# Fitting a minibinder to a MarR family regulator

The target was a MarR family transcriptional regulator from Actinomycetes, possibly a single domain of it: MEKPSPQLPQSSAHPHDAHAHNSTEARWLSADEQAAWLSLWTTTVWLPTRLDQQMRRDAGLSLVEYHSLSQIDMSPERTLRLSELASVTNMSLSHLSRVVTRLEKAGLLRREPDPSDGRSTLAILTDAGHDRVVAAAPGHVEAVRTYVFDRLDAKQKDALGDALGPIAEALHPARIARL

The starting design was a 94-residue minibinder: MTLQEAFLQLLEEVTKTQPSLLRSEVVSEQEKYQAFMGKLESFQAEASDLWFENGADPELEEELRKQLEALFEEFQEFKKSLEESIKKIEEANQ

In silico complex, binder last:
Amino acid sequence: MEKPSPQLPQSSAHPHDAHAHNSTEARWLSADEQAAWLSLWTTTVWLPTRLDQQMRRDAGLSLVEYHSLSQIDMSPERTLRLSELASVTNMSLSHLSRVVTRLEKAGLLRREPDPSDGRSTLAILTDAGHDRVVAAAPGHVEAVRTYVFDRLDAKQKDALGDALGPIAEALHPARIARL
Amino acid sequence: MTLQEAFLQLLEEVTKTQPSLLRSEVVSEQEKYQAFMGKLESFQAEASDLWFENGADPELEEELRKQLEALFEEFQEFKKSLEESIKKIEEANQ
């Protein structure tokens, strides 16, 4: 029961830093980190709202409907288990069930029992569902450009990718389809 | 006003307060601001399913409106405290 001691003999110019490692103290953000966090979190609130408004106006789909169809379209044989779809879209099963029911009623996907596991249900994109994704994608890309990339110069675009890549990988290792 | 619109109004006020917070350089006020941000994040997480399925749960929506009103009041108290802190610092530097 012996933990290795980090041998870092350093003259501390900041005595408070030694006390900041007390397990009862919060690791508060710096001023610069708080500013960045506010910007990031604000973006996670406003951006989906604006994209949903655009998608409903331009394609007659909600944003979550478009993302659900797009995820299936990208999958092998345009098929995903409902549990996999819930995972990649980060929806509760009850929310996903309502979304899938609306999409099936609209003829954009269908459900079938999984022949390899009778307790599982497959969501299968119809040809109409594929056509709807293809038709909606250009307007969605334009909205992403308008709200995000038209705001940034080339250096900022590079920095955004470099910063968010590791964060996104840590939060959700399964990749979410882009655009 | 929808619940989402009211939340976004509070978030805008929180965003507008950041320059004054940074000028204050008061650690305790910065910590209060970060803690308040945590409450907004928790509210958004609880409310997120309602944003896109309005009217699905009227009792939950009413509870969330009451919580949001309390958050709004808490933030007004914070802004008042922050203004007092800035004033003390400005007077000390005179």
């Amino acid at each position: 029961m012996e933990k290795p001691s980090p041998q870092l003999p350093q003259s501390s110019a900041h005595p408070h830093d030694a006390h900041a490692h007390n397990s009862t103290e919060a690791r508060w953000l710096s001023a610069d980190e708080q500013a960045a966090w506010l910007s990031l979190w604000t973006t996670t609130v406003w951006l989906p709202t604006r994209l949903d408004q655009q998608m409903r106006r331009d394609a007659g789909l909600s944003l979550v409907e478009y993302h659900s169809l797009s995820q299936i379209d990208m999958s092998p044989e345009r098929t995903l288990r409902l549990s996999e779809l819930a995972s990649v879209t980060n929806m509760s099963l009850s929310h996903l069930s309502r979304v899938v029911t609306r999409l099936e009623k609209a003829g954009l996907l269908r459900r079938e029992p999984d022949p390899s596991d009778g307790r599982s249900t497959l969501a299968i994109l119809t040809d109409a569902g594929h056509d709807r994704v293809v038709a909606a994608a250009p307007g969605h890309v334009e909205a992403v450009r308008t709200y995000v990339f038209d705001r940034l110069d080339a250096k900022q675009k590079d920095a955004l990718g470099d910063a968010l890549g590791p964060i996104a990988e840590a939060l959700h290792p399964a990749r979410i389809a882009r655009l | 006003m929808t619940l989402q619109e009211a939340f976004l109004q509070l978030l805008e006020e929180v965003t507008k307060t950041q320059p004054s917070l940074l000028r204050s350089e008061v650690v305790s006020e910065q910590e209060k601001y970060q803690a308040f941000m945590g409450k907004l994040e928790s509210f958004q997480a609880e409310a997120s399913d309602l944003w896109f399925e309005n009217g699905a749960d009227p009792e939950l929506e009413e509870e969330l409106r009451k919580q949001l009103e309390a958050l709004f009041e808490e933030f007004q108290e914070f802004k008042k405290s922050l203004e007092e802190s800035i004033k003390k610092i400005e007077e000390a530097n005179q």

The site was mostly helical and rich in tryptophan. Binder helix 1 lay along target A31, A35, L38, W41, T42, V45, W46 and T49. Helix 2 ran from the target's W28–L29 loop past W37 and W41, and the loop after it reached target H95 and R98.

All structures and binding effects described here came from a prediction model, not a laboratory test. Each candidate was made from, and compared with, the best design so far, called the reference. Mutations always refer to the binder.

## 1. Q18F+E29L+A35I

Binder Q18, in helix 1, rested against target A35 and L38. In helix 2, binder A35 grazed target W28 and E29 had no lasting contact. The mutant was predicted to bind far more avidly and became the reference.

F18 added target Q34 to the old contacts, I35 settled against W28, and L29 stayed free. Better burial of nonpolar surface probably helped, although the contributions could not be separated.

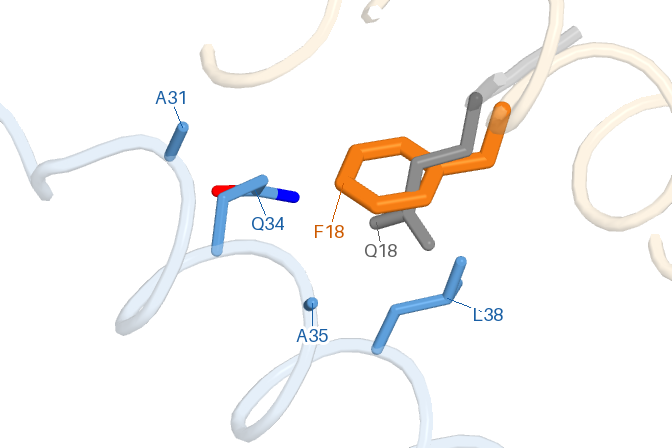
Q18F beside target A31, Q34, A35 and L38, with the old side chain gray, the new one orange and target residues blue. These views use one predicted model apiece and draw its polar contacts as dashes; a bond that most other predictions lack is treated as absent in the text.

## 2. T15V+E31K+E53P

Binder T15, in helix 1, brushed target L38 and T42, and E31, in helix 2, lay against W28. The loop residue E53 touched target H95 and formed a salt bridge with R98. With these mutations, predicted affinity fell sharply.

No reliable pose emerged. Proline removed a charge and restricted the backbone, making it a plausible but unproven cause.

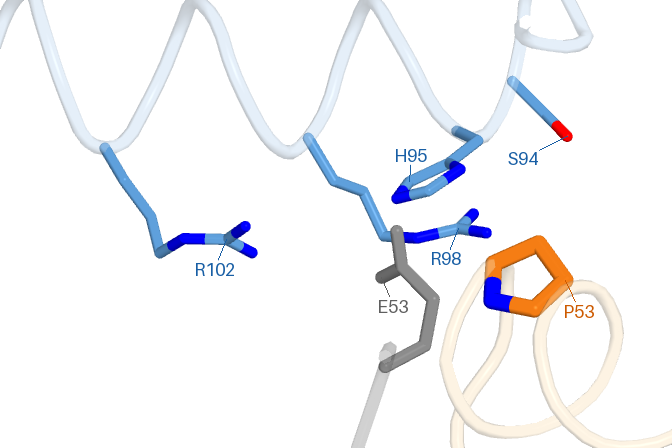
E53P near target H95, R98 and R102, with the variant laid onto the earlier design's pose.

## 3. F18V+E41I

Binder F18 covered target Q34, A35 and L38, while E41, in helix 2, lay against target W37 and W41 and hydrogen-bonded to W37. In this variant, the modelled interaction was strongly disfavoured.

The binder could not be placed with confidence. Valine offers less surface than phenylalanine, and isoleucine's side chain cannot hydrogen-bond, so either may have hurt.

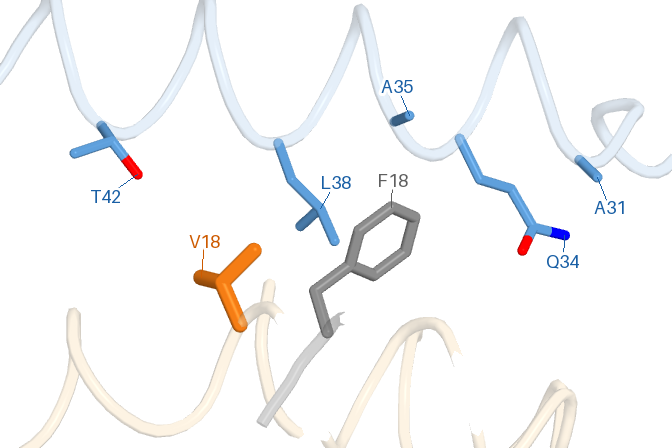
F18V beside target Q34, A35 and L38.

## 4. G38A+E41M

Binder G38, in helix 2, had no regular partner, while E41 held the hydrogen bond to target W37. Here the pair lowered predicted binding.

A38 made no stable contact, and M41 still met target W37 and W41 but without the hydrogen bond. This suggested that packing alone could not replace the polar link, though an effect of A38 remained possible.

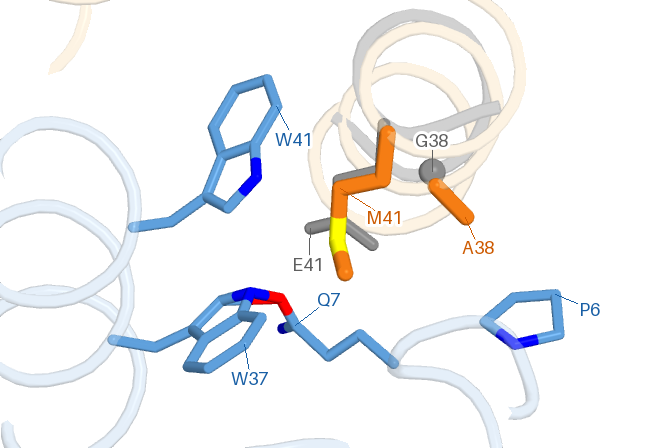
E41M and G38A with target P6, Q7, W37 and W41.

## 5. F18Q+E53H

Binder F18, seated on target Q34, A35 and L38, reverted to glutamine, and histidine replaced E53, the partner of target R98. The computed verdict on binding was much worse.

There was no trustworthy pose. Since the starting design had docked with Q18, losing the acid probably compounded the loss of the ring.

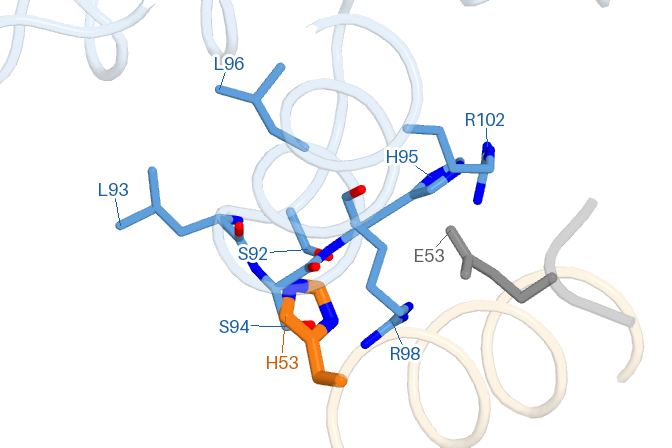
E53H near target H95, R98 and R102, with the variant superposed on the earlier design's pose.

## 6. E31K+Q44H+N54D

In binder helix 2, E31 touched target W28 and Q44 touched W41, while the loop residue N54 had no lasting contact. In the prediction, the trio appeared to boost binding, and it became the reference.

K31 stayed on target W28, H44 reached V45 as well as W41, and D54 remained free. Lysine can sit favourably against an indole ring, and histidine offers a flat packing surface, so either might explain the gain. E31K now looked an unlikely culprit in candidate 2.

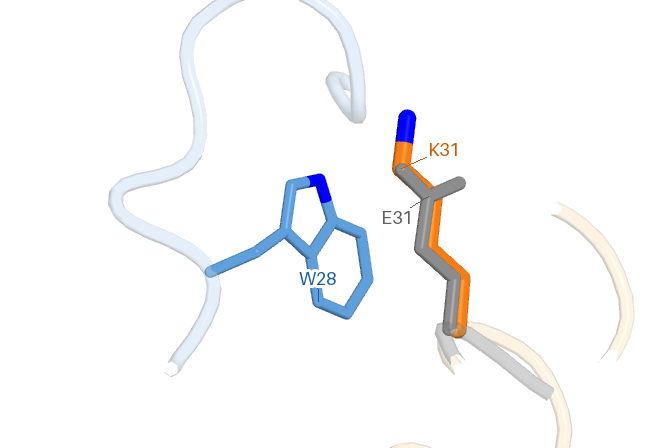
E31K beside target W28.

## 7. L8I+Q34H

Binder L8, in helix 1, leaned on target W46. Binder Q34, in helix 2, fitted against target W28, L29 and Q34 and hydrogen-bonded to the L29 backbone. The mutant was expected to bind far less avidly than the reference.

The pose shifted, I8 only skimmed target W46 and T49, and H34 kept W28 and L29 but lost the hydrogen bond. Both positions seemed sensitive to side-chain shape.

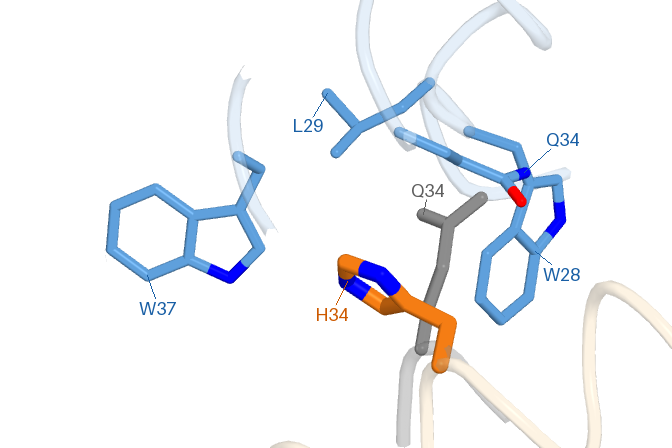
Q34H among target W28, L29, Q34 and W37.

## 8. F7Y+F18Y+M37L

In binder helix 1, F7 grazed target W41 and V45, and F18 covered target Q34, A35 and L38. M37, in helix 2, spanned target L38 and W41. Once these were changed, computed affinity dropped steeply.

Y7 remained marginal, and Y18 gained a hydrogen bond to the target A31 backbone. However, binder L37 and L40 lost W41, and L22 lost A31. The new bond apparently did not repay the lost packing.

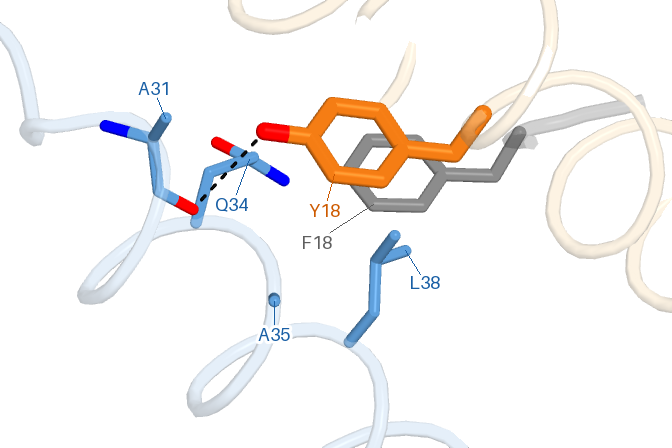
F18Y beside target A31, Q34, A35 and L38.

## 9. L22W+F52Q

Binder L22, in helix 1, touched target A31, and F52, at the end of helix 2, lay against target D52. For this variant, interaction was predicted to be heavily disfavoured.

No dependable pose was available to explain why. Tryptophan may have been too bulky beside target A31, but that was conjecture.

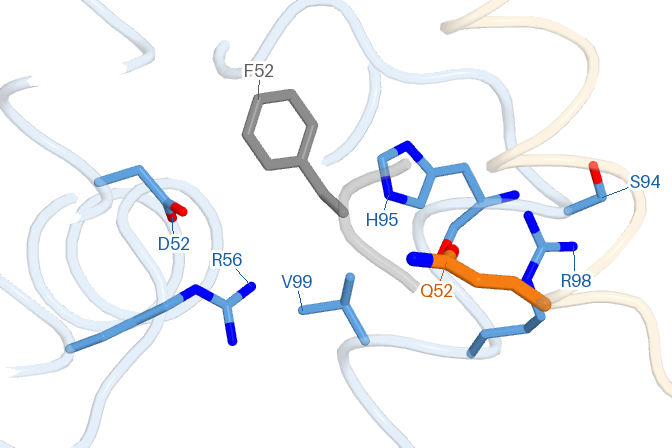
F52Q near target D52, R56 and H95, with the variant laid onto the earlier design's pose.

## 10. F7K+K31V

Binder F7 lightly touched target W41 and V45, and K31 lay on W28. Here the mutations greatly lowered modelled binding.

The binder found no convincing placement. A charge near nonpolar residues, or a short branched side chain facing target W28, could have been responsible.

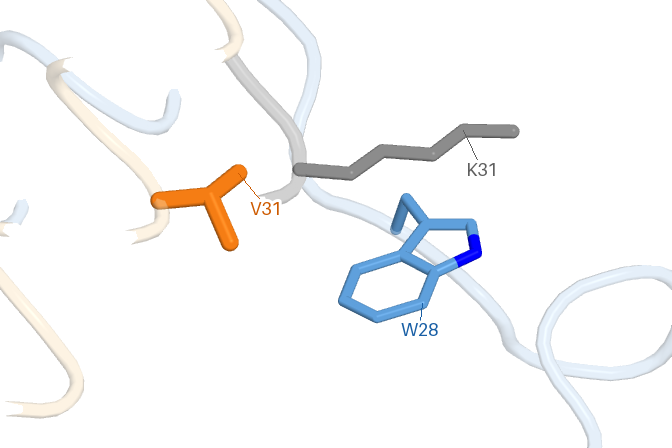
K31V beside target W28, with the variant superposed on the earlier design's pose.

## 11. V27T+S48K+G55N

Binder V27 and S48, in helix 2, and G55, in the following loop, had no consistent target contacts. The predicted verdict was roughly steady binding, and the reference was retained.

N55 reached target R98, while T27 and K48 stayed free. That extra peripheral contact seemed to be worth little.

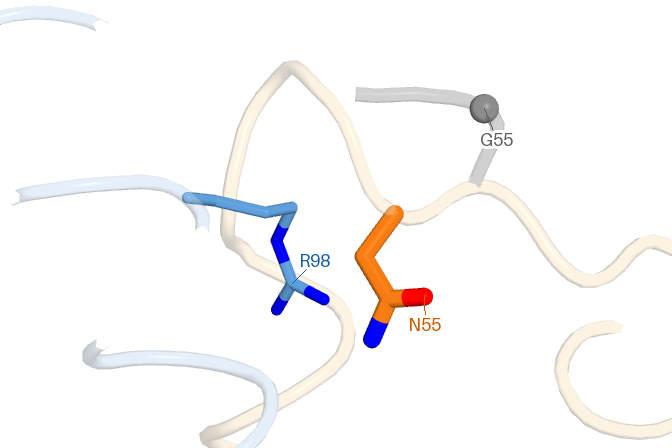
G55N beside target R98, with the old binder laid onto the new pose.

## 12. F18Y+I35M+E41R

Binder F18 sat on target Q34, A35 and L38, I35 on W28, and E41 on W37 and W41. By the calculation, the combination appeared to compromise binding severely.

Y18 hydrogen-bonded to the backbone of target A31 and A35, M35 kept W28, and R41 packed without the W37 hydrogen bond. Binder L11 lost target T42, and L22 lost A31. Both Y18 candidates shed that last contact, hinting that the hydroxyl nudged helix 1, although the charge reversal at 41 was also suspect.

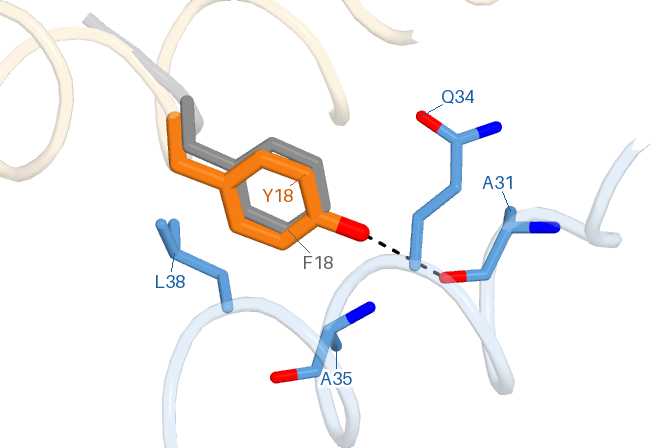
F18Y with target A31, Q34, A35 and L38.

## 13. L22F+E41M+E53D

Binder L22 met target A31, E41 hydrogen-bonded to W37, and E53 touched H95 and paired with R98. This binder was predicted to bind less avidly than the reference.

F22 added target Q34, D53 preserved the salt bridge, and binder F52 picked up target P48. M41 again packed without the hydrogen bond, and that loss, shared with candidate 4, was the likeliest cause.

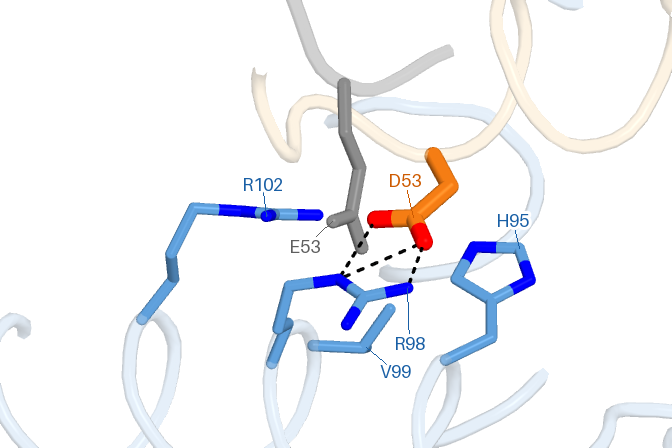
E53D among target H95, R98, V99 and R102.

## 14. I35M+M37L

Binder I35 rested on target W28, and M37 on L38 and W41. With both replaced, predicted affinity held about steady, and the reference stayed.

Both new side chains kept those partners. Binder Q34 gained a hydrogen bond to target Q34 and E53 a salt bridge to R102, while L22 lost target A31. These hydrophobic swaps seemed tolerable, pointing to the other mutations in candidates 8 and 12.

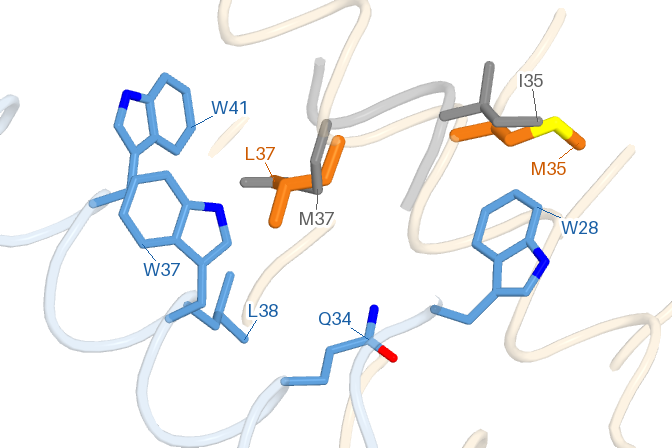
M37L and I35M with target W28, L38 and W41.

## 15. F18M+Q34N

Binder F18 covered target Q34, A35 and L38, and binder Q34 held the target's W28–L29 loop. In this variant, the computed interaction was strongly disfavoured.

The pose moved. M18 kept the same partners, but N34 touched only target Q34. Asparagine, a methylene shorter than glutamine, probably could not reach the L29 backbone.

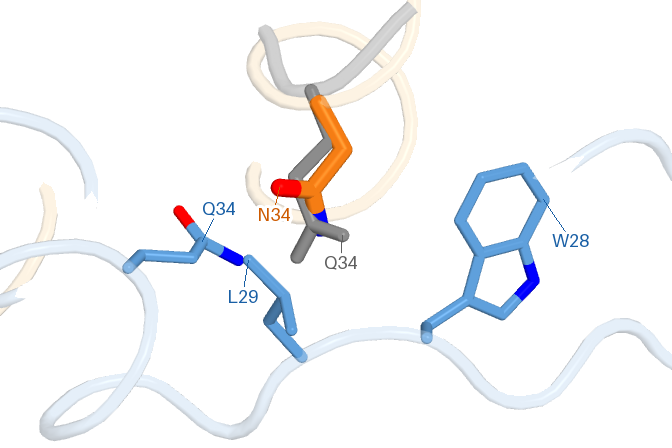
Q34N beside target W28, L29 and Q34.

## 16. V26S+F52D

Binder V26, in the loop before helix 2, had no stable contact, and F52 lay against target D52. Here the pair raised predicted binding and became the reference.

S26 stayed free, while the binder's new D52 formed salt bridges with target R56 and R102 and hydrogen-bonded to H95. Binder L22 lost target A31. An acid probably suited this basic patch better than a phenyl ring had.

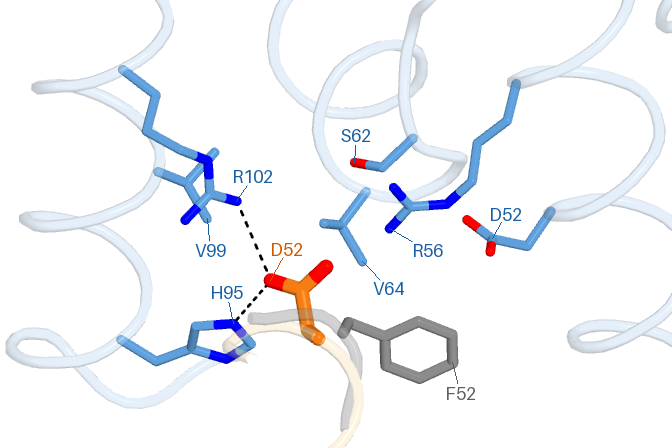
F52D among target D52, R56, H95 and R102.

## 17. F7E+L40A+D49Y

Binder F7 skimmed target W41 and V45. In helix 2, L40 pressed on target W41 and D49 on H95. The modelled verdict on binding was much worse.

E7 and Y49 made no lasting contact, and A40 scarcely reached W41. Thinner packing and one less acid near the basic patch may both have mattered.

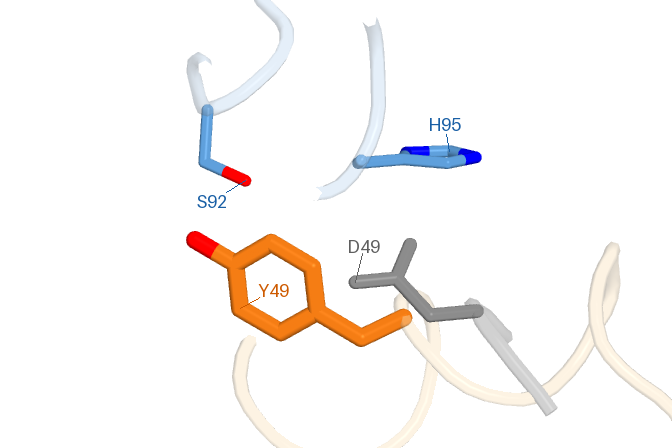
D49Y near target S92 and H95.

## 18. K31M+Q34V

Binder K31 lay on target W28 and now formed a salt bridge with E25, while binder Q34 hydrogen-bonded to the target L29 backbone. In the prediction, these mutations appeared to compromise binding badly.

M31 kept W28 without the salt bridge, V34 only grazed target Q34, and binder I35 left W28 as the pose shifted. Every replacement of binder Q34 had coincided with a shift, suggesting that it anchored the pose.

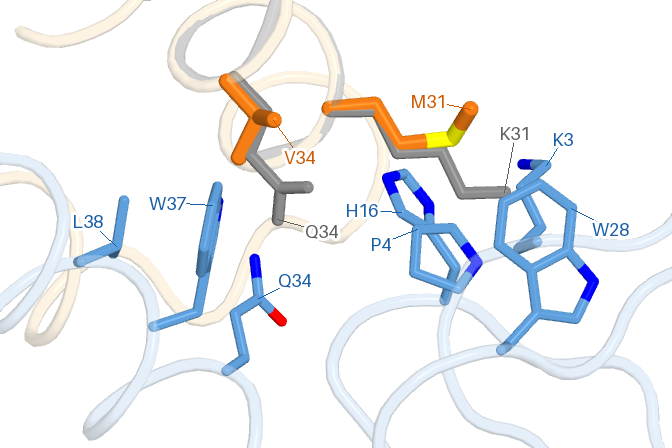
Q34V and K31M near target W28, Q34, W37 and L38, with the old binder laid onto the new pose.

## The final design

Candidate 16 was the best overall, carrying Q18F+V26S+E29L+E31K+A35I+Q44H+F52D+N54D. It was predicted to bind far better than the start, through a confidently modelled interface.

Its sequence was: MTLQEAFLQLLEEVTKTFPSLLRSESVSLQKKYQIFMGKLESFHAEASDLWDEDGADPELEEELRKQLEALFEEFQEFKKSLEESIKKIEEANQ

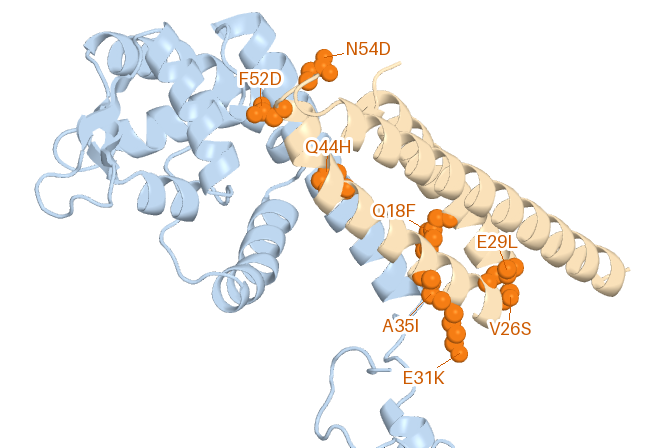
The final complex, with the target pale blue, the binder pale orange and side chains that differ from the start as orange spheres.

## What this target wanted

The predictions favoured a hydrophobic centre with precisely placed polar anchors. Binder L8 and L11 covered target W41, T42, V45 and W46, while M37, L40 and H44 gathered around W41. Phenylalanine fared best at binder position 18, over target A35 and L38. Methionine at 35 and leucine at 37 were tolerated together.

The apparent anchors were binder Q34, bonding to the target L29 backbone, and binder E41, bonding to W37. At one end, binder K31 and I35 met target W28, with the lysine also pairing with E25. At the other, the predictions favoured acids at binder 52 and 53, facing target R56, H95, R98 and R102.

Because mutations came in groups, individual assignments remained inferences. Still, the predictions argued against replacing binder F18, Q34 or E41, and more tentatively against polar substitutes for F7 or extra bulk at L22. Added contacts did not pay when an anchoring hydrogen bond or the packing around target W41 was lost.